A patch of protein that mixes oily side chains with charged ones poses a chemical problem: a binder has to displace water from the first kind without burying the second unpartnered. Here the patch belongs to a MarR family transcriptional regulator from Gemella, and the binder is a 92-residue minibinder. Every structure and binding outcome below is computed from modelled complexes, not measured.

The target sequence: MKVEEFSDLLYNLKIIDQQLTYLFENEIGVSLTRYQILMYLRKNSACIQRKLCDVLQIDGAAITRHLKILEQGGYIKRCRNEQNNREMNVEITEYAKVKIDNCEKEYDLKNILNSEFTHDDLKNLVSLLNKFKKI

The starting binder: MKKERAFDSPMAQLSDEWRELLYRLRQVLGNNHVPGYEERAEAIIRQMLEVAERDGVDLETFRDALEEADSDNERTYRVVMRIADRAIGERQ

The two are predicted to dock like this:
């Protein structure tokens, strides 16, 4: 791959990231990062707070702020880990589960993408992006 | 014009014009290595406050909406909220 081609790829990813994140947040009404936190907790029920830092690759101060916002909205609960007081347990609420399930039923965000873009294209794109994460 | 959204949030009370300004703000903050970026960010945040006030959105809702639109970068978050709190304080 030529340097120019890789540079073009990176620039396009930057632009697409900004545009698609804007569209997601505008349609759904919640930050992409906080939605990802809720998705992880929906699948896993609970975890220690540090796990979210690792999964989402953001710093501890940012995770703490996101979790406080989610807690204030009634989407999660936090408590000290009884076995390790330096750790915080994070648990999704039933309110959040209902909101997530309704959101997943009501929205098909493919409709805001280019009309030539198929479900298979989306699935293939996600698979290719995951290959980058292993560099 | 307000849109129905899956989640209840302060941002639901803000207009499309406000959200377009947020998009521009994020672009400025993404260039935080360029001299003068804080001044440019402040100008946009003050415009966002003016739009919110024109549309009858109270200062607490404006602040909550801006905080909810946060950055995963803690330094950027602190710059934004410092500016917002200063601008709000001038109106009280």
């Amino acid at each position: 791959m030529k340097v120019e081609e890789f540079s073009d790829l990176l620039y396009n990813l930057k632009i697409i990231d900004q545009q698609l994140t804007y569209l997601f947040e505008n349609e759904i009404g919640v930050s992409l990062t906080r939605y990802q936190i809720l998705m992880y907790l929906r699948k896993n029920s609970a975890c220690i707070q540090r796990k979210l830092c690792d999964v989402l690759q953001i710093d501890g101060a940012a995770i703490t702020r996101h979790l406080k916002i989610l807690e204030q909205g009634g989407y999660i609960k936090r408590c000290r880990n009884e076995q390790n007081n330096r750790e915080m347990n994070v648990e999704i609420t039933e309110y959040a589960k209902v909101k997530i399930d309704n959101c997943e039923k009501e929205y098909d965000l493919k409709n805001i993408l280019n009309s030539e873009f198929t479900h298979d294209d989306l699935k293939n794109l996600v698979s290719l992006l995951n290959k980058f994460k292993k560099i | 014009m307000k849109k129905e959204r899956a989640f209840d949030s302060p941002m639901a009370q803000l207009s499309d014009e406000w959200r377009e300004l947020l998009y521009r703000l994020r672009q400025v903050l993404g260039n935080n290595h360029v001299p003068g970026y804080e001044e440019r960010a402040e100008a946009i945040i003050r415009q966002m406050l003016e739009v919110a006030e024109r549309d009858g959105v109270d200062l607490e809702t404006f602040r909550d909406a801006l905080e909810e639109a946060d950055s995963d970068n803690e330094r950027t978050y602190r710059v934004v909220m410092r500016i917002a709190d200063r601008a709000i304080g001038e109106r009280q």

Each design is built on, and compared with, the baseline: the best design so far.

Does leucine in place of Phe7, a loop residue nestled among target Ile28, Val30, Tyr35 and Tyr75, weaken binding? Yes, binding is predicted to be weaker. The model cannot place this binder reliably, so no contacts explain why.

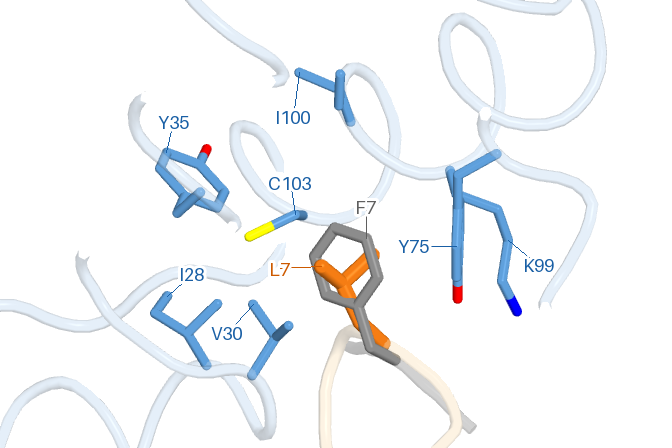
Leucine in place of Phe7 near target Val30, Tyr35 and Tyr75, with the old side chain gray, the new orange and target residues blue. These views use one predicted model apiece and draw its polar contacts as dashes; only those that persist from model to model count as bonds in the text.

Arg19, in the binder's first helix, hydrogen-bonds to target Asn26. Is phenylalanine in its place expected to keep, gain or lose binding? It is expected to gain, and this becomes the baseline. The ring lies against target Tyr22, Glu25 and Asn26, suggesting that covering this surface is worth more than the hydrogen bond.

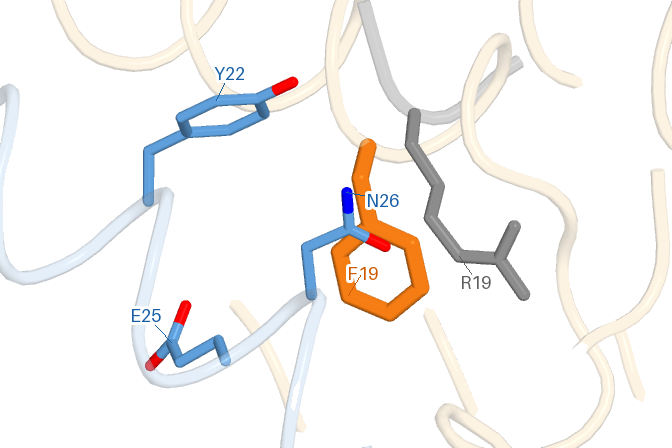
Phenylalanine in place of Arg19, with target Tyr22, Glu25 and Asn26.

On this baseline, does leucine in place of Phe7, still in its pocket, improve binding? Yes, predicted binding goes up, and leucine stays. It keeps most of the ring's neighbors, though not target Ile28, while binder Asp8 gains a salt bridge to target Lys99. The same mutation hurt before, so its effect seems to depend on binder Phe19.

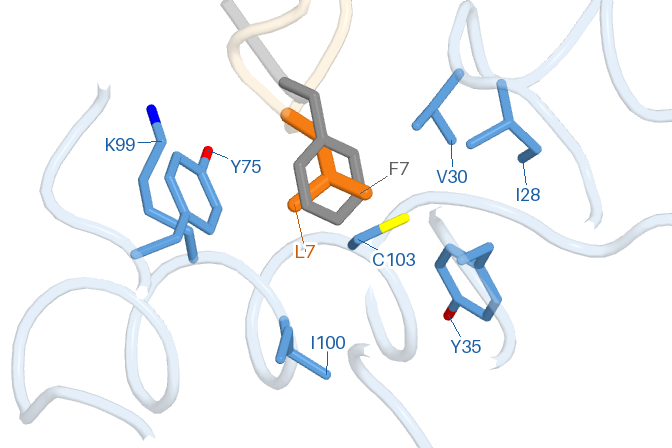
Leucine in place of Phe7, with target Tyr35, Lys99 and Ile100.

What do threonine in place of Asp16, glutamate in place of Asp70 and arginine in place of Tyr77 do to affinity? Asp16 grazes target Asn26, Asp70 has no lasting partner, and Tyr77 leans on target Arg65. Together they raise predicted affinity, and all carry forward. Thr16 hydrogen-bonds to Asn26, Glu70 stays unengaged, and Arg77 meets Arg65 despite their like charges. Threonine is a plausible contributor, but is never tested alone.

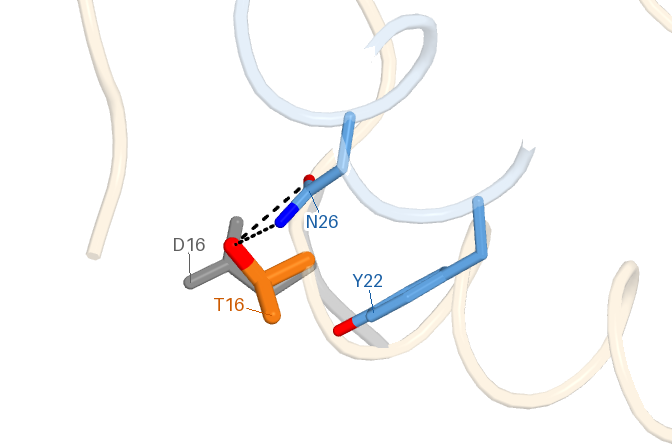
Threonine in place of Asp16, with target Tyr22 and Asn26.

Binder Lys3 pairs with target Glu27, and Phe19 covers target Tyr22, Glu25 and Asn26. Do glutamate in place of Lys3 and leucine in place of Phe19 tighten or loosen the modelled complex? They loosen it greatly. The salt bridge disappears and leucine misses Glu25; either loss could matter.

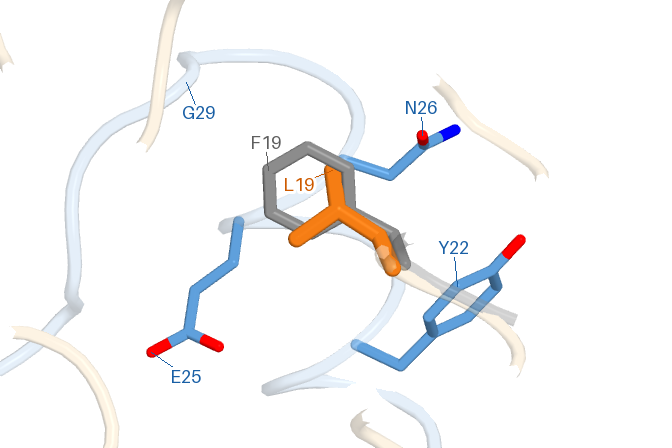
Leucine in place of Phe19, with target Tyr22, Glu25 and Asn26.

Do isoleucine in place of Asp8 and glutamate in place of Ser71 weaken binding? Asp8 makes polar bonds to target Tyr75, Tyr95 and Lys99, and Ser71 to target Arg65. Yes, predicted binding is far weaker, with no trustworthy arrangement of the pair. Isoleucine cannot reproduce aspartate's side-chain bonds, which may be part of the reason.

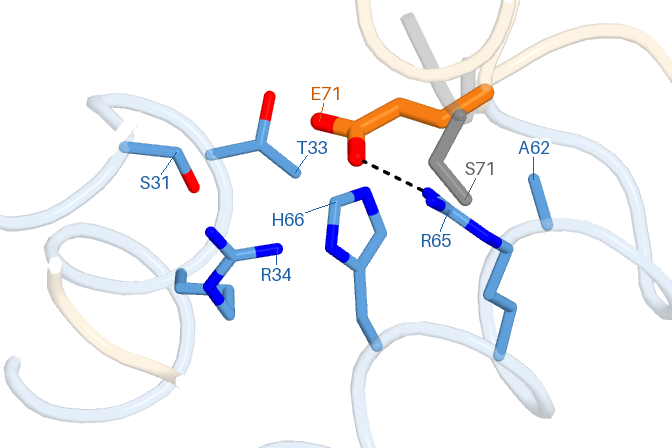
Glutamate in place of Ser71, with target Ala62, Arg65 and His66.

Binder Arg5 bonds to the backbone of target Asn26 and touches target Ile28 and Gly29. Should glutamine in its place keep, gain or lose binding? It is predicted to keep it, and the baseline stands. Glutamine meets target Glu106 instead, and new hydrogen bonds along the loop may offset those lost.

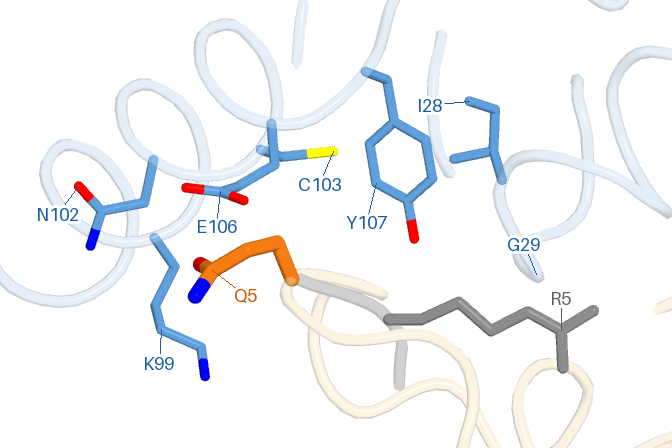
Glutamine in place of Arg5, with target Ile28, Gly29 and Glu106.

Does serine in place of Pro10, which rests on target Ile69, help? No, predicted binding is much worse. Serine finds no stable partner, and binder Asp8 loses contacts with target Tyr75. Proline's rigidity probably helps hold the loop in shape.

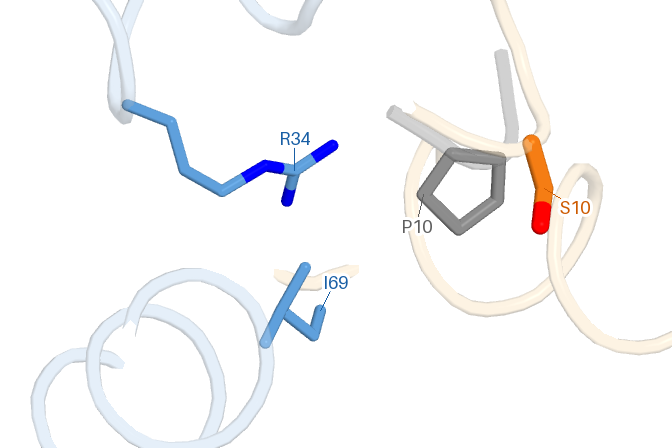
Serine in place of Pro10, with target Arg34 and Ile69.

Binder Met11 touches target Glu25 and Ser31, while binder Glu68 forms a salt bridge with target Arg34. What do phenylalanine in place of Met11 and isoleucine in place of Glu68 do to affinity? They sharply reduce predicted affinity, leaving the binder's position uncertain. A bulky ring, a lost charge or both could be responsible.

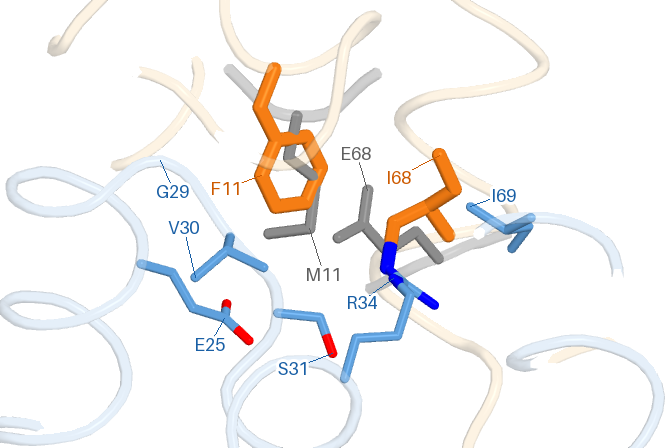
Phenylalanine in place of Met11 and isoleucine in place of Glu68, with target Glu25, Ser31 and Arg34.

Does tyrosine in place of Asp8, the partner of target Tyr75, Tyr95 and Lys99, tighten or loosen the modelled complex? It loosens it substantially. Tyrosine makes only a backbone hydrogen bond to target Arg34. This single mutation suggests that the site favors a small, negative hydrogen-bond acceptor.

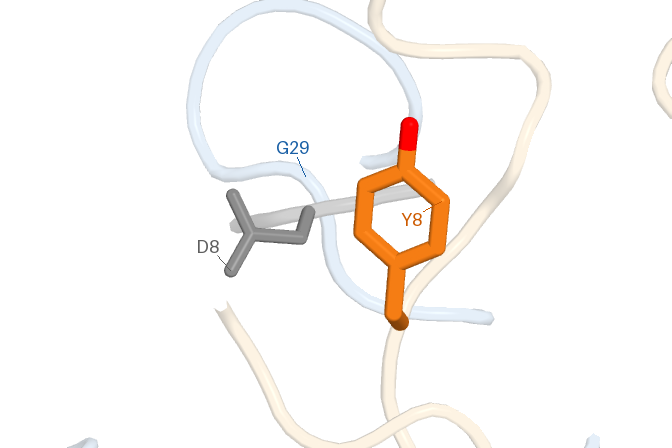
Tyrosine in place of Asp8 near target Gly29, with the old binder superposed on the new.

Does tryptophan in place of Glu20, which lies against target Tyr22, weaken binding? No, predicted binding is about unchanged, and Glu20 stays. Tryptophan touches the same tyrosine, so its extra bulk apparently buys little.

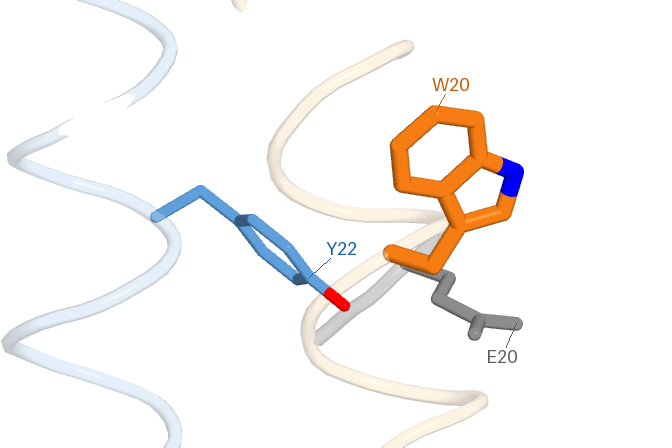
Tryptophan in place of Glu20, with target Tyr22.

Binder Tyr23 spans target Gln18, Gln19 and Tyr22. Will threonine in its place keep, gain or lose binding? It is expected to keep it, leaving the baseline as it is. Threonine only brushes Tyr22, but binder Gln27 gains a possibly compensating hydrogen bond to Gln18.

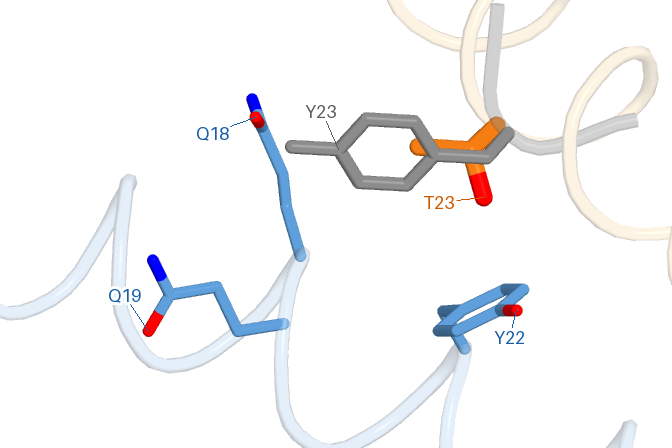
Threonine in place of Tyr23, with target Gln18, Gln19 and Tyr22.

Do phenylalanine in place of Leu7, threonine in place of Ser71 and tyrosine in place of Arg77 improve binding? Leu7 occupies the pocket, and the other two contact target Arg65. No, predicted binding stays about the same, and none is adopted. Phenylalanine reaches target Ile28 and Leu38, and the Arg65 contacts persist, but binder Asp8 loses its salt bridge. Gains and losses may cancel.

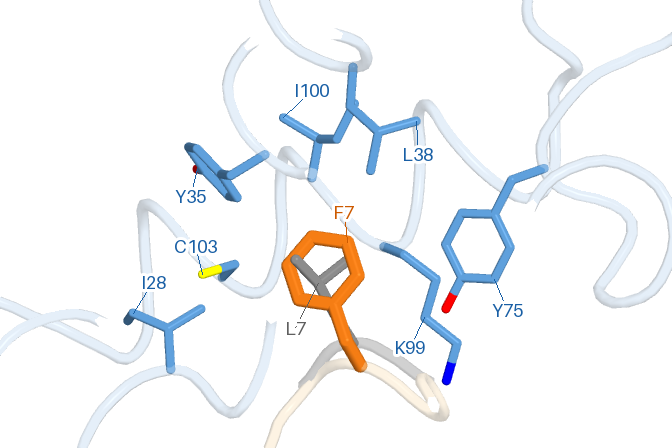
Phenylalanine in place of Leu7, with target Ile28, Tyr35 and Leu38.

Binder Asp72 hydrogen-bonds to target Thr33 and His66, and binder Arg77 sits against target Arg65. What do histidine in place of Asp72 and tyrosine in place of Arg77 do to affinity? They raise it in the model, and both join the baseline. Histidine merely skims the target, tyrosine rests on Arg65, and binder Ser71 gains contacts with target Ala62 and His66. Relief of charge repulsion may help, though the previous design restored tyrosine without a net gain.

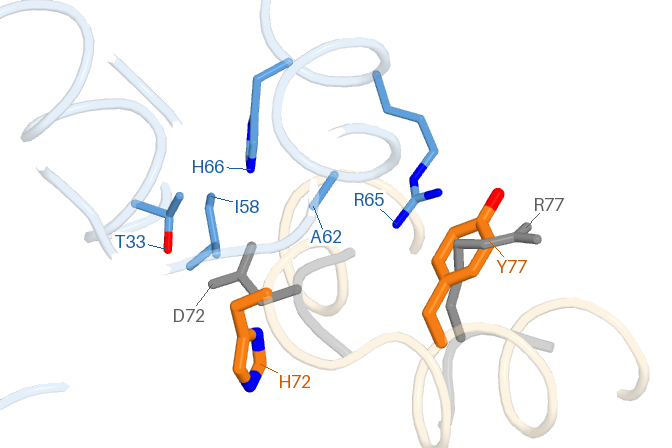
Histidine in place of Asp72 and tyrosine in place of Arg77, with target Thr33, Arg65 and His66.

Do lysine in place of Arg26, threonine in place of Ser71 and alanine in place of Glu74 tighten or loosen the complex? Arg26 pairs with target Glu25, and the others bond to target Arg65. The modelled complex loosens greatly. Lysine keeps the salt bridge, but threonine and alanine both disengage. Since threonine was tolerated earlier, losing Glu74's charge is a reasonable suspect, though unproven.

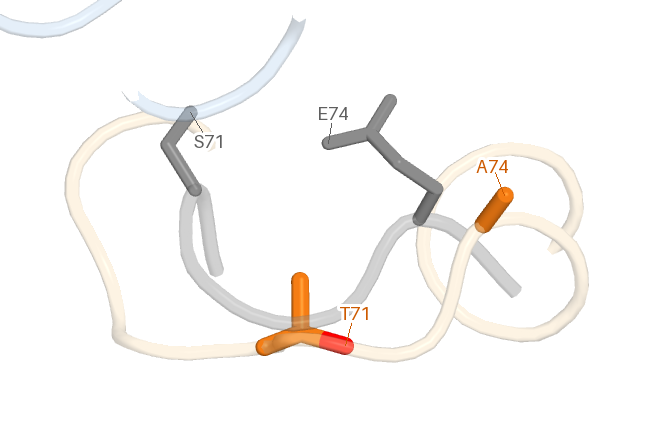
Threonine in place of Ser71 and alanine in place of Glu74, with the old binder superposed on the new.

Do aspartate in place of Glu20 and arginine in place of both Glu67 and Ser71 weaken binding? Glu20 touches target Tyr22, and the others touch target Arg65. Yes, predicted binding is far weaker, and no dependable complex emerges. New positive charges beside Arg65 may repel it.

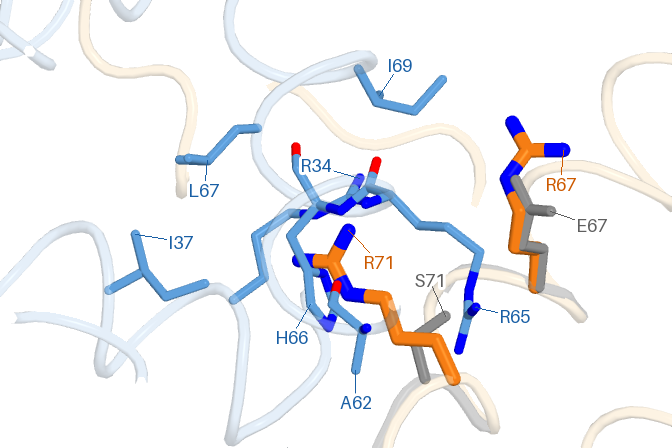
Arginine in place of Glu67 and Ser71, overlaid on the baseline near target Arg34, Arg65 and His66.

Should isoleucine in place of Arg5, arginine in place of Ala6 and phenylalanine in place of Tyr23 keep, gain or lose binding? The old residues' target partners include Asn26, Cys103 and Tyr22, respectively. A large loss is predicted. Phenylalanine preserves tyrosine's contacts, but isoleucine drops the Asn26 hydrogen bond and arginine leaves Cys103, making the loop mutations the likelier cause.

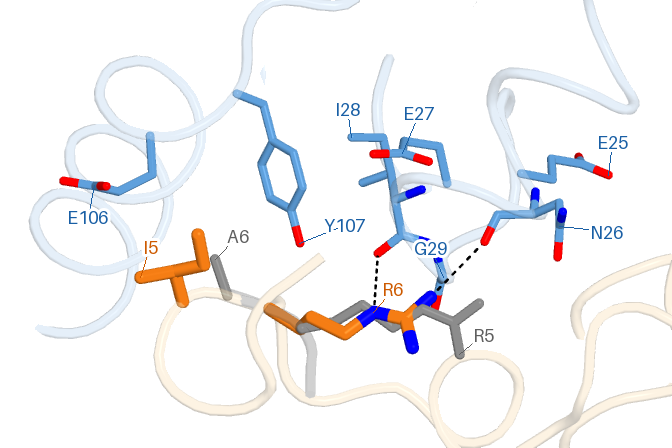
Isoleucine in place of Arg5 and arginine in place of Ala6, with target Asn26, Ile28 and Tyr107.

Binder Met11 still touches target Glu25 and Ser31, and binder Tyr77 leans on target Arg65. Do histidine in place of Met11 and glutamine in place of Tyr77 improve binding? No, predicted binding is much worse. Both mutations give up nonpolar surface, but without a reliable structure the cause remains open.

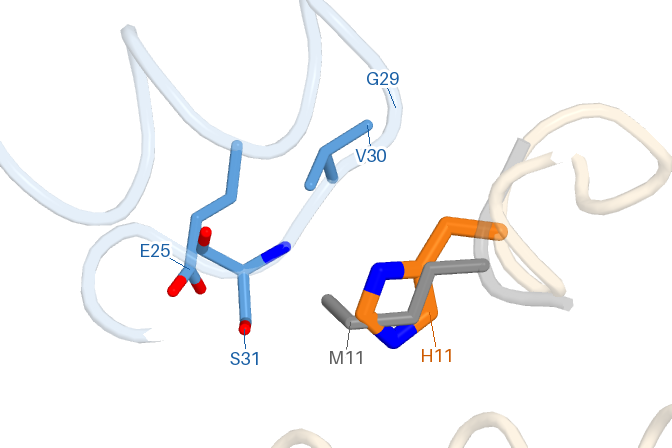
Histidine in place of Met11, overlaid on the baseline near target Glu25 and Ser31.

The best design overall carries Leu7, Thr16, Phe19, Glu70 and His72, with Tyr77 restored, and is predicted to bind far better than the start.

Its sequence: MKKERALDSPMAQLSTEWFELLYRLRQVLGNNHVPGYEERAEAIIRQMLEVAERDGVDLETFRDALEEAESHNERTYRVVMRIADRAIGERQ

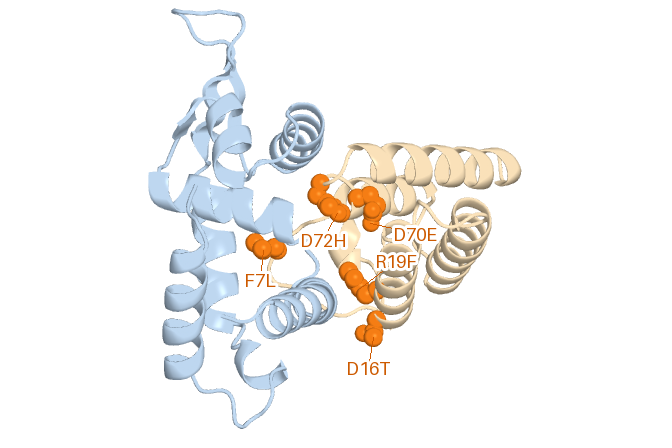
The final complex, with the target pale blue, the binder pale orange and side chains that differ from the start as orange spheres.

What does this target want? In the binder's opening loop, the predictions favor a hydrophobic residue at position 7 (leucine, once Phe19 is present), aspartate at 8 facing target Tyr75, Tyr95 and Lys99, and proline at 10. Combined mutations argue more tentatively for keeping binder Ala6 and Met11.

On the first helix, they favor phenylalanine at 19 against target Tyr22, Glu25 and Asn26, and perhaps threonine at 16. Binder positions 20 and 23 look more forgiving.

Around target Arg34 and Arg65, the favored binder offers glutamates at 67, 68 and 74, a small hydroxyl side chain at 71 and tyrosine at 77, although none is tested alone. The predictions discourage bulk at position 8, extra flexibility at 10, and trading away the acidic side chains that face those two arginines.